# Fitting a nanobody to a plasmid stabilization protein

A largely helical surface that mixes oily side chains with polar and charged ones poses a double problem: a binder must cover the former without stranding the latter away from water. The target here, a plasmid stabilization system protein from Alphaproteobacteria, presented such a site. Every structure and every effect on binding described below was predicted by computer, not measured.

Target sequence: MTPKAVIFTPEALQDISDIYDWISSQGGAAIAASYLTRLESYCLCFDLLPERGSLRHDLRKGLRVTSFERRITLTSVVTQTEVIFVRLFRRGRDWEALVRTETD

Starting nanobody: EVQLVESGGGLVQAGESLRLSCAASGSIGRLYTMGWYRQPPGKQREGVAAIAIDDERMYAESVKGRFAISKANAKNTVYLQMNSLRPEDTAVYYCKVIVERRRYWGQGTQVTVSS

Folding the sequences together gives this model.
């Protein structure tokens, strides 16, 4: 298993922006920036160790699901050269329903 | 630009330990991930361990419980403590630093484990 480039879809980048806004509204910009820094560093670890999380083929073939700090659900797919983060969902969202809608 | 220098490799017997070090020079910014990958003889490169900015650590299944990754942020240095070494751990070990969309790696350090 070779190291792979970490890529975020446009939708995942928007999800990150939305998570920032939500945290900022709850605890302020400094807390939000700190949280996103840790989240992004966690995602970059997948470059070296790409096959993490639980496989959820039932939602989308090859989809992997993991969580960060029990607050963010991360969905990803692994290709030959990349780890692609597809969506990120904050706790409390029905992410399974959202993923099913997008794959249909 | 970032340059990485690995050290600490060598020839050891099975069951022994080694500690690898990787010092980063240059500007690496604030958002980065550090880690190690290896290339065994005649095989593809494989990830070994990674450490995130908040000290979250990840390991390949083949090294869990035997290897420990750590870092010294003030020195921009990452370490790999390798315990209970096995002949299959024989490889060139490369340090890797990932800063946003850029990847940097060193020249590698040889680890050879004899039975």

Numbering runs sequentially along each chain, not by an antibody scheme. The site centered on the target's Thr37 to Leu49. The binder approached it with three loops, CDR1 (around position 33), CDR2 (around 54) and CDR3 (around 100), plus some framework. Each step mutated the running best, initially the starting nanobody, and was compared with it. Mutated residues always belong to the binder, and the partners they touch to the target.

## 1. Positions 31, 32, 58 and 99

The first step changed leucine 31 to isoleucine, tyrosine 32 to serine, methionine 58 to leucine and valine 99 to alanine. Tyr32's backbone had hydrogen-bonded to target Ser41, and Met58 had rested against Tyr42, Cys45, Phe46 and Arg52; the others lacked steady partners.

The result was a large predicted loss. The variant could not be placed reliably on the target, and no single mutation could be blamed.

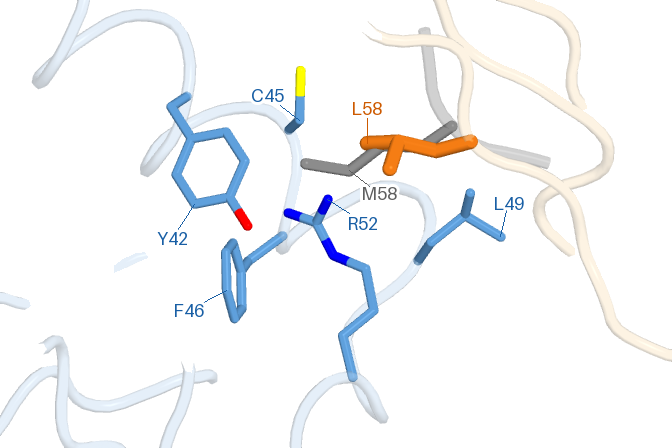
Methionine 58 to leucine near target Tyr42, Cys45, Phe46 and Arg52, with the old side chain gray, the new one orange and target residues blue. Only one of the repeated predictions is pictured each time, with dashes for its possible hydrogen bonds; the text goes by what most predictions agree on, which may be fewer bonds.

## 2. Position 33

Next came threonine 33 to asparagine. Thr33 had hydrogen-bonded to the side chain and backbone of target Ser41 while touching Leu44 and Cys45.

This variant was expected to be a much weaker binder, and its placement was uncertain. Asparagine lacks threonine's hydroxyl and methyl groups, which may have served the polar and oily neighbors together in this setting.

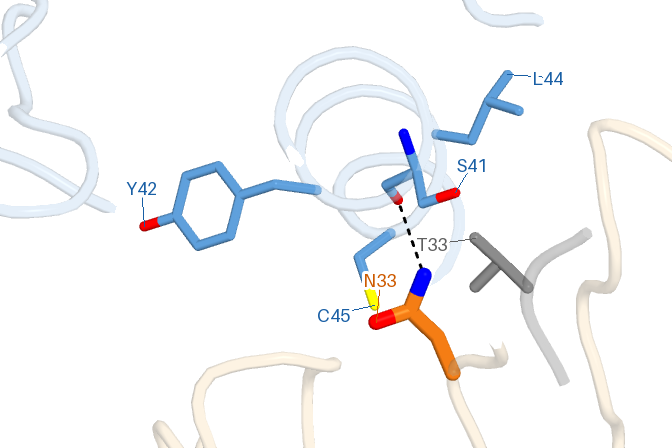
Threonine 33 to asparagine beside target Ser41, Leu44 and Cys45.

## 3. Position 58

The mutation of methionine 58 to leucine was now made alone, at the contact with target Tyr42, Cys45, Phe46 and Arg52.

The predicted effect was strongly negative, with no dependable model of the complex. In this background, shorter, branched leucine perhaps could not follow the surface as flexible methionine had.

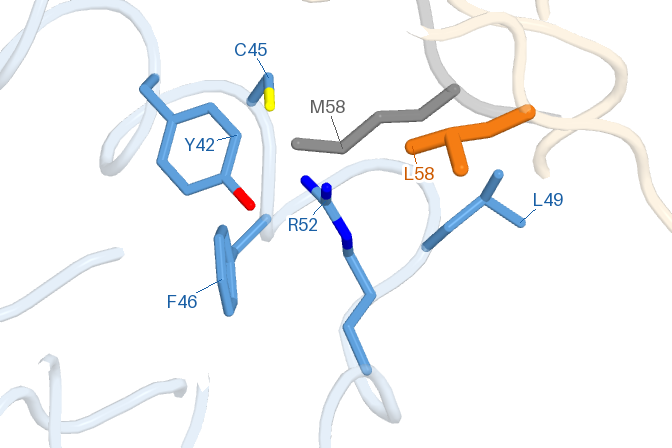
Methionine 58 to leucine facing target Tyr42, Cys45, Phe46 and Arg52.

## 4. Positions 32, 33, 50 and 58

This step combined tyrosine 32 to asparagine, threonine 33 to leucine, alanine 50 to isoleucine and methionine 58 to phenylalanine. Tyr32 and Thr33 had bonded to target Ser41, Ala50 had touched Cys45 and Leu48, and Met58 had also reached Cys45.

A large predicted loss followed, and the binding mode was unresolved. Added bulk around the target's Cys45 was one possible cause.

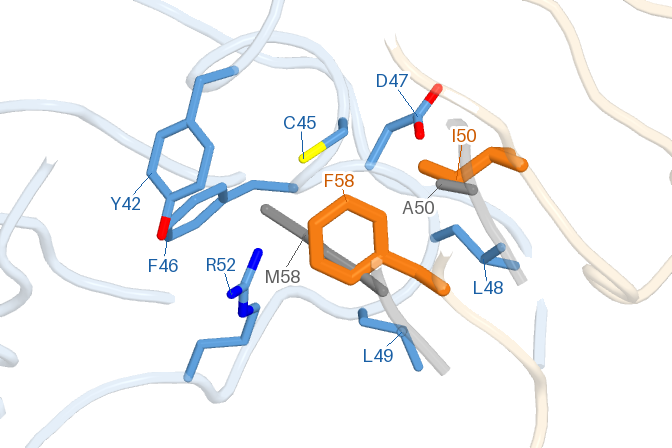
Methionine 58 to phenylalanine and alanine 50 to isoleucine near target Tyr42, Cys45 and Leu48.

## 5. Position 56

The sole mutation was glutamate 56 to isoleucine. Glu56 had lain against target Tyr42.

The variant was expected to be a stronger binder and became the running best. Ile56 kept Tyr42 and also reached Phe68. These aromatic rings probably suited a hydrocarbon neighbor better than a carboxylate, which is costly to remove from water.

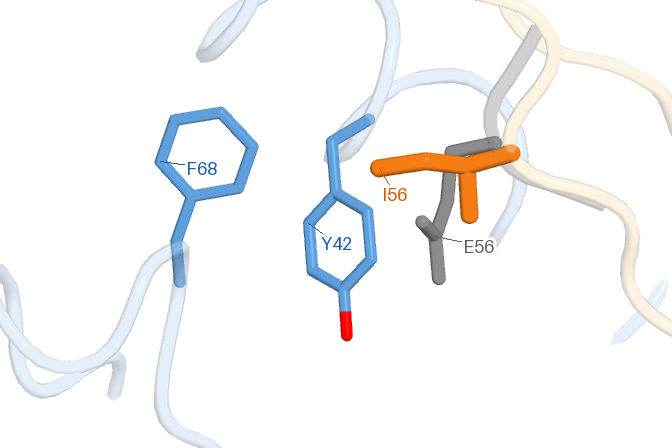
Glutamate 56 to isoleucine beside target Tyr42 and Phe68.

## 6. Positions 31, 58, 100 and 103

The mutations were leucine 31 to isoleucine, methionine 58 to leucine, glutamate 100 to asparagine and arginine 103 to threonine. In the running best, Leu31 touched target Thr37, Glu40 and Ser41, Met58 retained its partners, and Glu100 grazed Leu44. Arg103 touched Ala5 and formed a salt bridge with Asp47.

The predicted effect was strongly negative. Positions 31, 100 and 103 lost steady contact, and Leu58 kept only Cys45 and Arg52. A new salt bridge from binder Arg101 to target Glu40 apparently could not compensate.

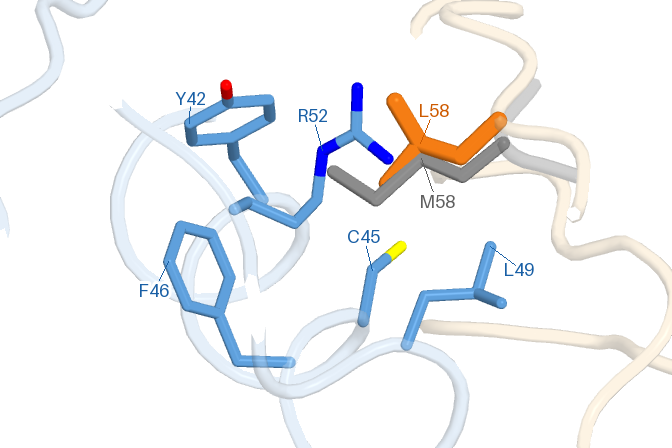
Methionine 58 to leucine near target Tyr42, Cys45, Phe46 and Arg52.

## 7. Position 54

Here the change was aspartate 54 to glycine. Asp54 had leaned on target Arg38 but sat near the like-charged Glu69.

A predicted loss resulted. Gly54 hardly reached Arg38, and binder Tyr32 lost its backbone bond to Ser41. The Arg38 contact, or the loop's firmness, probably mattered more than relief from repulsion.

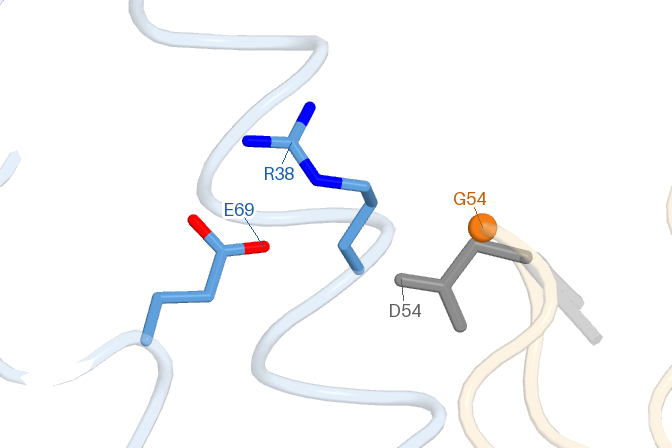
Aspartate 54 to glycine near target Arg38 and Glu69.

## 8. Positions 33, 52, 53 and 58

This step made threonine 33 to leucine, alanine 52 to serine, isoleucine 53 to valine and methionine 58 to valine. The first three had all contacted target Ser41, while Met58 had covered Tyr42 and its neighbors.

The variant was expected to be a much weaker binder and found no reliable placement. Disturbing so much around Ser41 may have contributed.

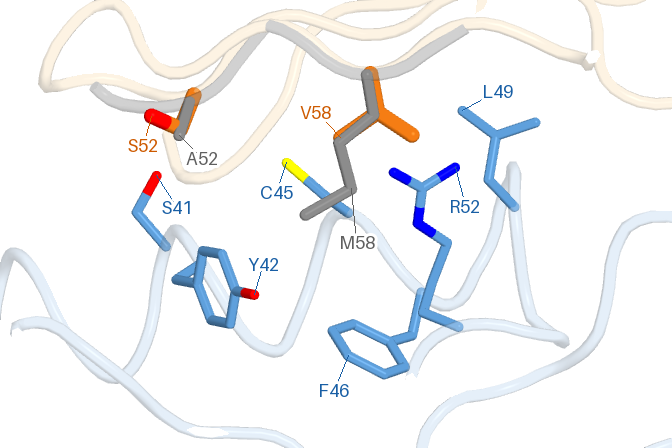
Methionine 58 to valine and alanine 52 to serine, overlaid on the earlier design's pose, with target Ser41, Tyr42 and Cys45.

## 9. Position 52

A single mutation, alanine 52 to tryptophan, altered a small residue that had sat against target Ser41.

The predicted loss was large, and the complex could not be modelled with confidence. There was probably no room for an indole ring so close to the helix.

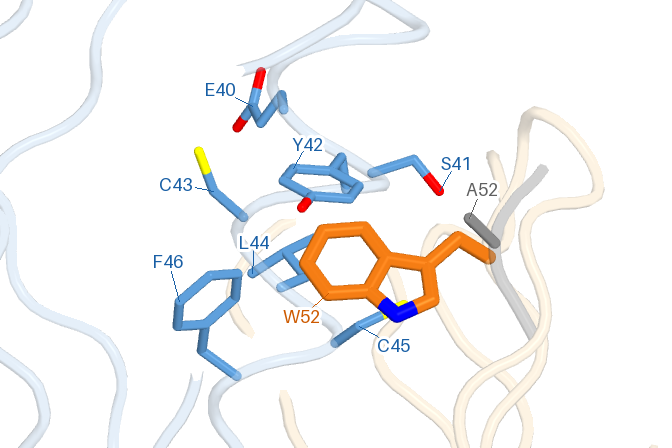
Alanine 52 to tryptophan, overlaid on the earlier design's pose, with target Ser41, Tyr42 and Cys45.

## 10. Positions 34, 50, 59 and 103

The step joined methionine 34 to leucine, alanine 50 to tyrosine, tyrosine 59 to arginine and arginine 103 to asparagine. Met34 had brushed target Leu48, and Tyr59 had brushed Leu49 and Arg52. Ala50 had touched Cys45 and Leu48, and Arg103 had paired with Asp47.

The predicted effect was strongly negative, leaving no trustworthy arrangement. Crowding at 50 and removal of the charge at 103 were both plausible causes.

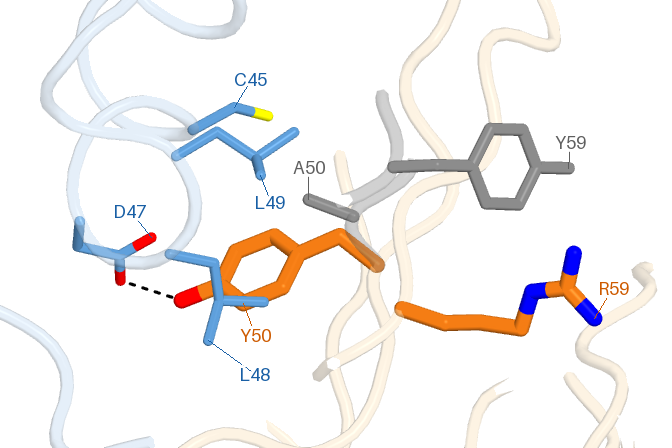
Alanine 50 to tyrosine and tyrosine 59 to arginine near target Cys45, Leu48 and Leu49.

## 11. Positions 32, 33, 54 and 59

These mutations were tyrosine 32 to lysine, threonine 33 to aspartate, aspartate 54 to asparagine and tyrosine 59 to methionine. Tyr32 and Thr33 had bonded to target Ser41, Asp54 had met Arg38, and Tyr59 had skimmed Leu49 and Arg52.

Again there was a large predicted loss without a settled binding mode. A charge at 33 may have been ill suited to the target's Leu44 and Cys45.

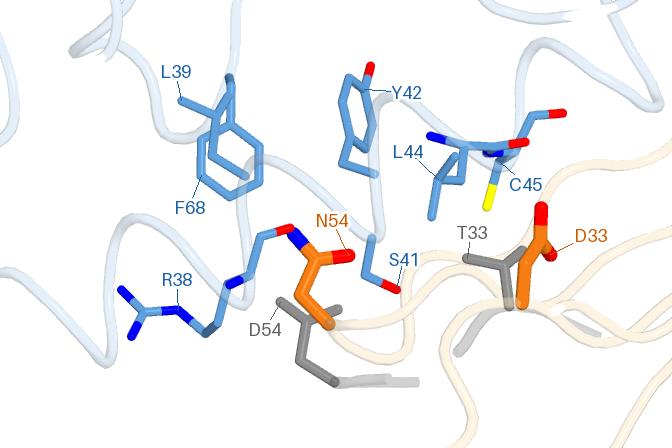
Threonine 33 to aspartate and aspartate 54 to asparagine, overlaid on the earlier design's pose, with target Arg38, Ser41 and Leu44.

## 12. Positions 35, 56, 58 and 98

Next were glycine 35 to phenylalanine, isoleucine 56 to valine, methionine 58 to isoleucine and isoleucine 98 to valine. Gly35 had grazed target Leu48, Ile56 and Met58 had shared Tyr42, and Ile98 had touched Leu44 and Asp47.

This design was expected to be a far weaker binder, and its position was uncertain. The new ring may have crowded the interface while the shorter side chains left gaps.

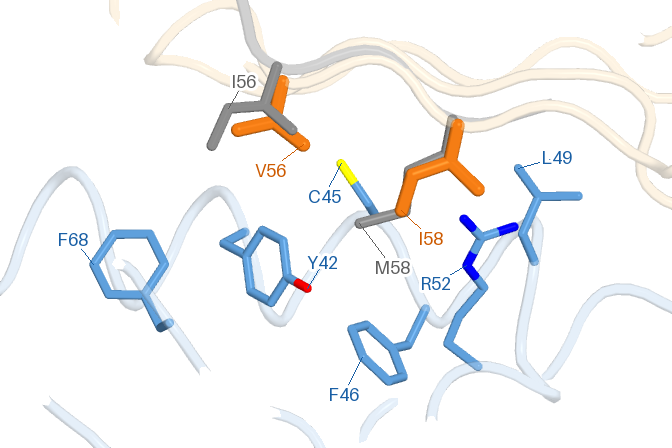
Methionine 58 to isoleucine and isoleucine 56 to valine, overlaid on the earlier design's pose, with target Tyr42, Cys45 and Phe68.

## 13. Positions 33, 56, 58 and 100

This step brought threonine 33 to serine, isoleucine 56 to serine, methionine 58 to leucine and glutamate 100 to arginine. Thr33 had bonded to target Ser41, Ile56 had covered Tyr42 and Phe68, Met58 had spanned Tyr42 to Arg52, and Glu100 had brushed Leu44.

The predicted effect was strongly negative. Ser33 lost the hydrogen bonds, Ser56 lost Phe68, Leu58 traded Cys45 and Phe46 for Leu49, and Arg100 had no steady partner. Thinner coverage of the site was a likely explanation.

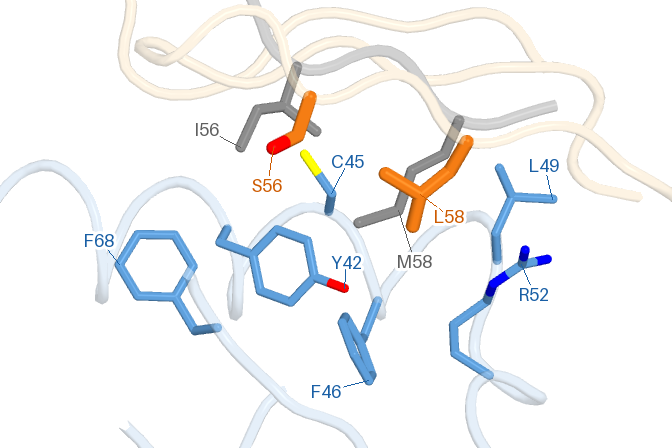
Methionine 58 to leucine and isoleucine 56 to serine near target Tyr42, Cys45 and Phe68.

## 14. Positions 32, 33, 58 and 98

The mutations were tyrosine 32 to leucine, threonine 33 to asparagine, methionine 58 to leucine and isoleucine 98 to tyrosine. Tyr32 and Thr33 had bonded to target Ser41, Met58 had touched Tyr42, Cys45, Phe46 and Arg52, and Ile98 had met Leu44 and Asp47.

Together they gave a predicted gain, and all were carried into the running best. Leu32 kept its backbone bond and added contact with Glu40 and Leu44, while Tyr98 added a hydrogen bond to Asp47. Asn33 still bonded to Ser41's backbone, and Leu58 retained Tyr42 and Cys45. Asn33 and Leu58 had each brought a large predicted loss alone, so their effects seemingly depended on context, perhaps on the new contacts at 32 and 98.

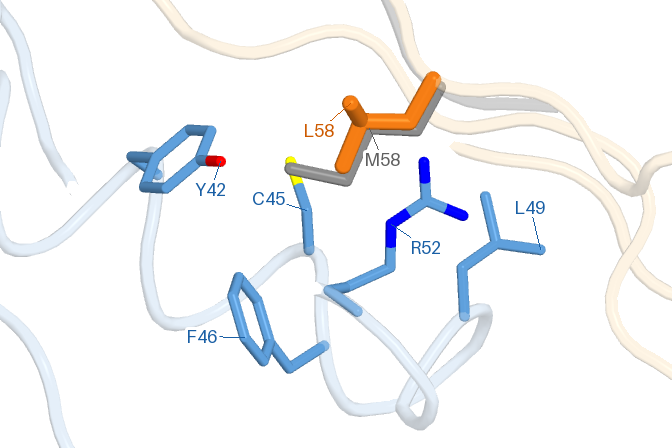
Methionine 58 to leucine with target Tyr42, Cys45, Phe46 and Arg52.

## 15. Positions 32, 54, 58 and 98

This step introduced leucine 32 to methionine, aspartate 54 to glycine, leucine 58 to isoleucine and tyrosine 98 to serine. Leu32 had touched target Glu40 and Leu44, Asp54 had met Arg38, Leu58 had lain on Tyr42 and Cys45, and Tyr98 had bonded to Asp47.

A large predicted loss ensued. Met32 and Ile58 kept and extended their contacts, but Gly54 and Ser98 scarcely reached their partners, making those two the likelier causes.

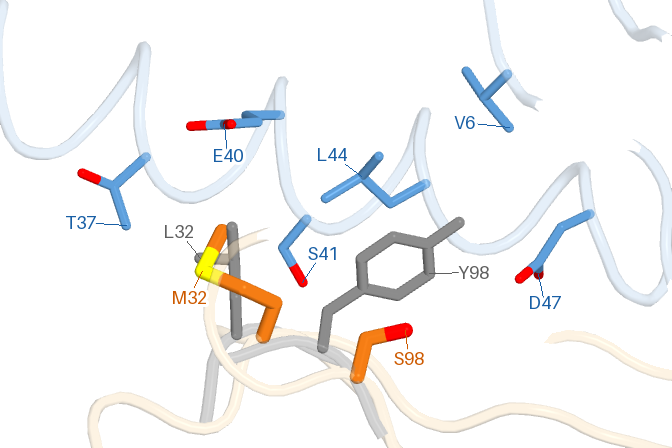
Leucine 32 to methionine and tyrosine 98 to serine near target Glu40, Leu44 and Asp47.

## 16. Positions 30, 59, 96 and 103

The changes were arginine 30 to aspartate, tyrosine 59 to leucine, lysine 96 to phenylalanine and arginine 103 to tyrosine. Arg30 had skimmed target Thr37, and Tyr59 had skimmed Leu49 and Arg52. Lys96 and Arg103 had both formed salt bridges with Asp47.

The variant was expected to be a much weaker binder, with no credible placement. Stripping the target's Asp47 of its positive partners probably contributed.

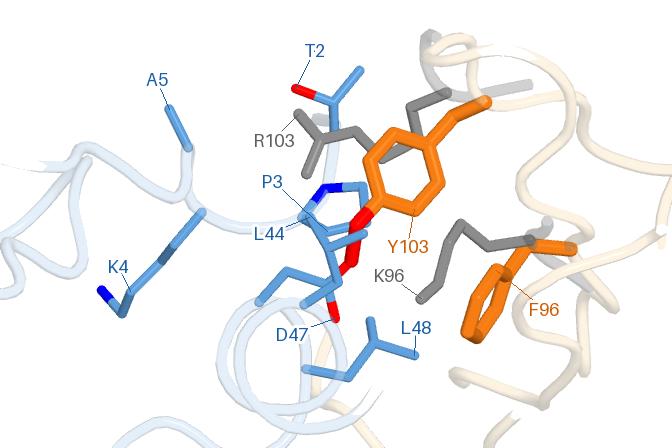
Arginine 103 to tyrosine and lysine 96 to phenylalanine near target Lys4, Asp47 and Leu48.

## 17. Position 103

The one mutation was arginine 103 to histidine. Arg103 had paired with target Asp47 and hydrogen-bonded to the backbone of Lys4.

The predicted effect was strongly negative. His103 only brushed Asp47, and binder Asn33 lost its bond to Ser41. Shorter and usually neutral, histidine probably supplied neither the reach nor the charge needed.

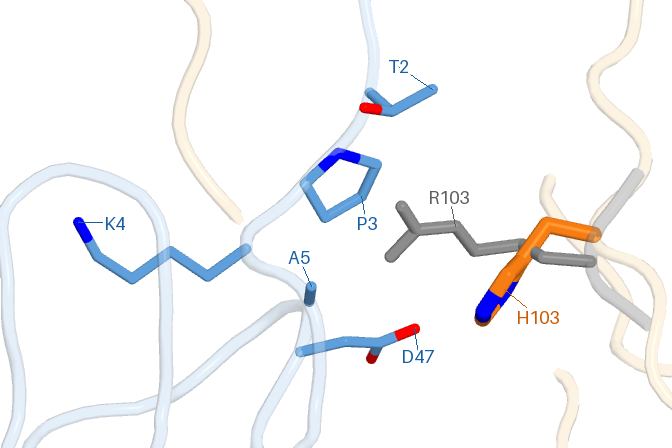
Arginine 103 to histidine near target Lys4 and Asp47.

## 18. Positions 28, 31, 33 and 100

This step combined isoleucine 28 to valine, leucine 31 to isoleucine, asparagine 33 to tyrosine and glutamate 100 to arginine. Ile28 and Leu31 had lacked steady partners, and Glu100 had grazed target Leu44. Asn33 had bonded to Ser41's backbone and touched Leu44 and Cys45.

The outcome was a predicted gain, and the whole set entered the running best. Tyr33 gave up Ser41 but lay across Leu44, Cys45, Asp47 and Leu48, hydrogen-bonding to Asp47. Binder Lys96 and Tyr98 lost their hold on Asp47, while framework Arg45 and Gly47 gained backbone bonds to target Thr2 and Met1. As the only new residue in steady contact, Tyr33 was the likeliest contributor, though it was never tested alone.

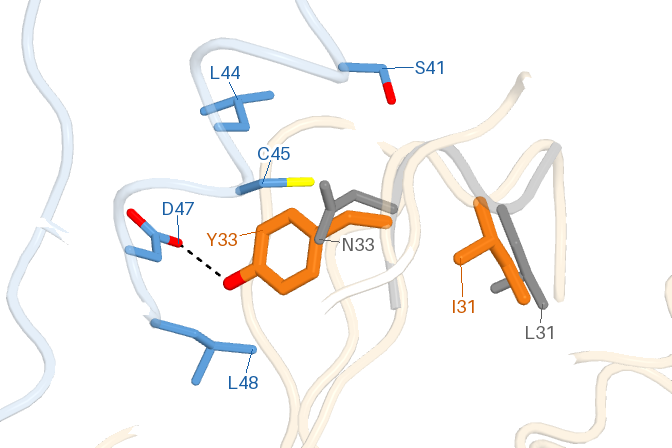
Asparagine 33 to tyrosine and leucine 31 to isoleucine with target Ser41, Leu44, Asp47 and Leu48.

## 19. Positions 30, 52, 54 and 58

The mutations were arginine 30 to threonine, alanine 52 to arginine, aspartate 54 to glutamate and leucine 58 to isoleucine. Arg30 had brushed target Thr37, while Ala52 had touched Ser41, Asp54 had met Arg38, and Leu58 had rested on Arg52.

The predicted loss was large. The binder's new Arg52 hydrogen-bonded to Ser41, Glu54 kept Arg38, Ile58 shifted to Cys45, Leu48 and Leu49, and Lys96 regained its salt bridge. However, binder Tyr33 lost Asp47 and Leu48, suggesting that bulk at 52 may have displaced a more valuable contact.

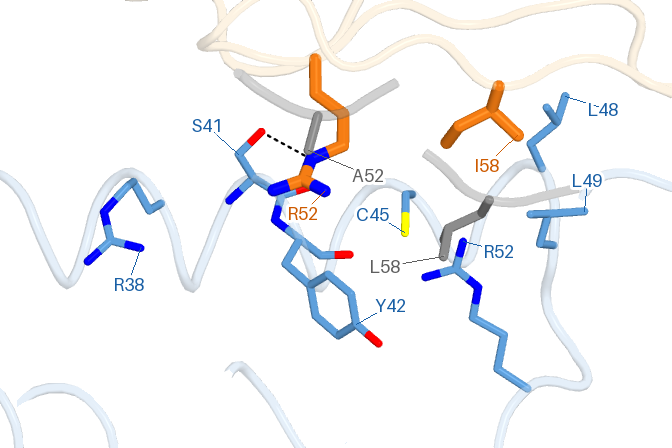
Alanine 52 to arginine and leucine 58 to isoleucine near target Ser41, Tyr42, Cys45 and Leu48.

## The best design and what the target wanted

The best design came from step 18 and retained mutations from steps 5 and 14. It was expected to be a much stronger binder than the start, with a confidently modelled interface.

Final nanobody: EVQLVESGGGLVQAGESLRLSCAASGSVGRILYMGWYRQPPGKQREGVAAIAIDDIRLYAESVKGRFAISKANAKNTVYLQMNSLRPEDTAVYYCKVYVRRRRYWGQGTQVTVSS

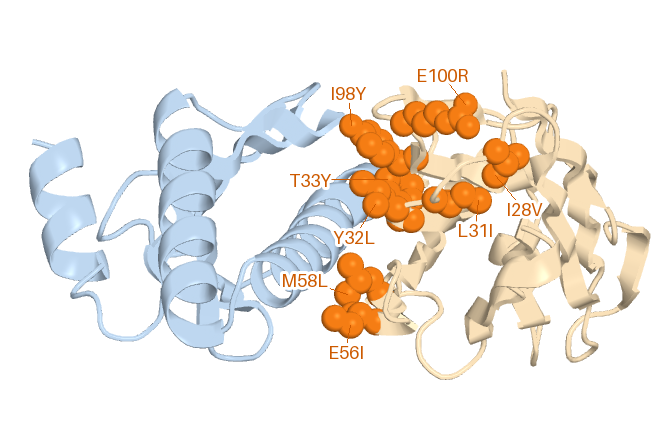
The whole final complex, with the target pale blue, the binder pale orange and side chains differing from the start as orange spheres.

The predictions favored a hydrophobic side chain such as isoleucine at binder position 56, against target Tyr42 and Phe68, and the long, positive Arg103, paired with target Asp47. Aspartate was preferred over glycine at 54, beside target Arg38. Each of these preferences was supported by a single mutation.

Less directly, they favored covering the target's Leu44 and Leu48 with the binder's Leu32, Tyr33 and Tyr98, with Tyr33 also offering a hydroxyl to Asp47. The backbones of binder Leu32 and Ile53 held target Ser41, and the framework met the target's amino terminus.

The predictions argued against removing the charge at 103, enlarging Ala52 and, with less certainty, adding bulk at 35 or 50 or shrinking 56 and 98 to serine. Positions 33 and 58 had to be judged with their neighbors, since mutations that gave predicted losses alone were accommodated in combination.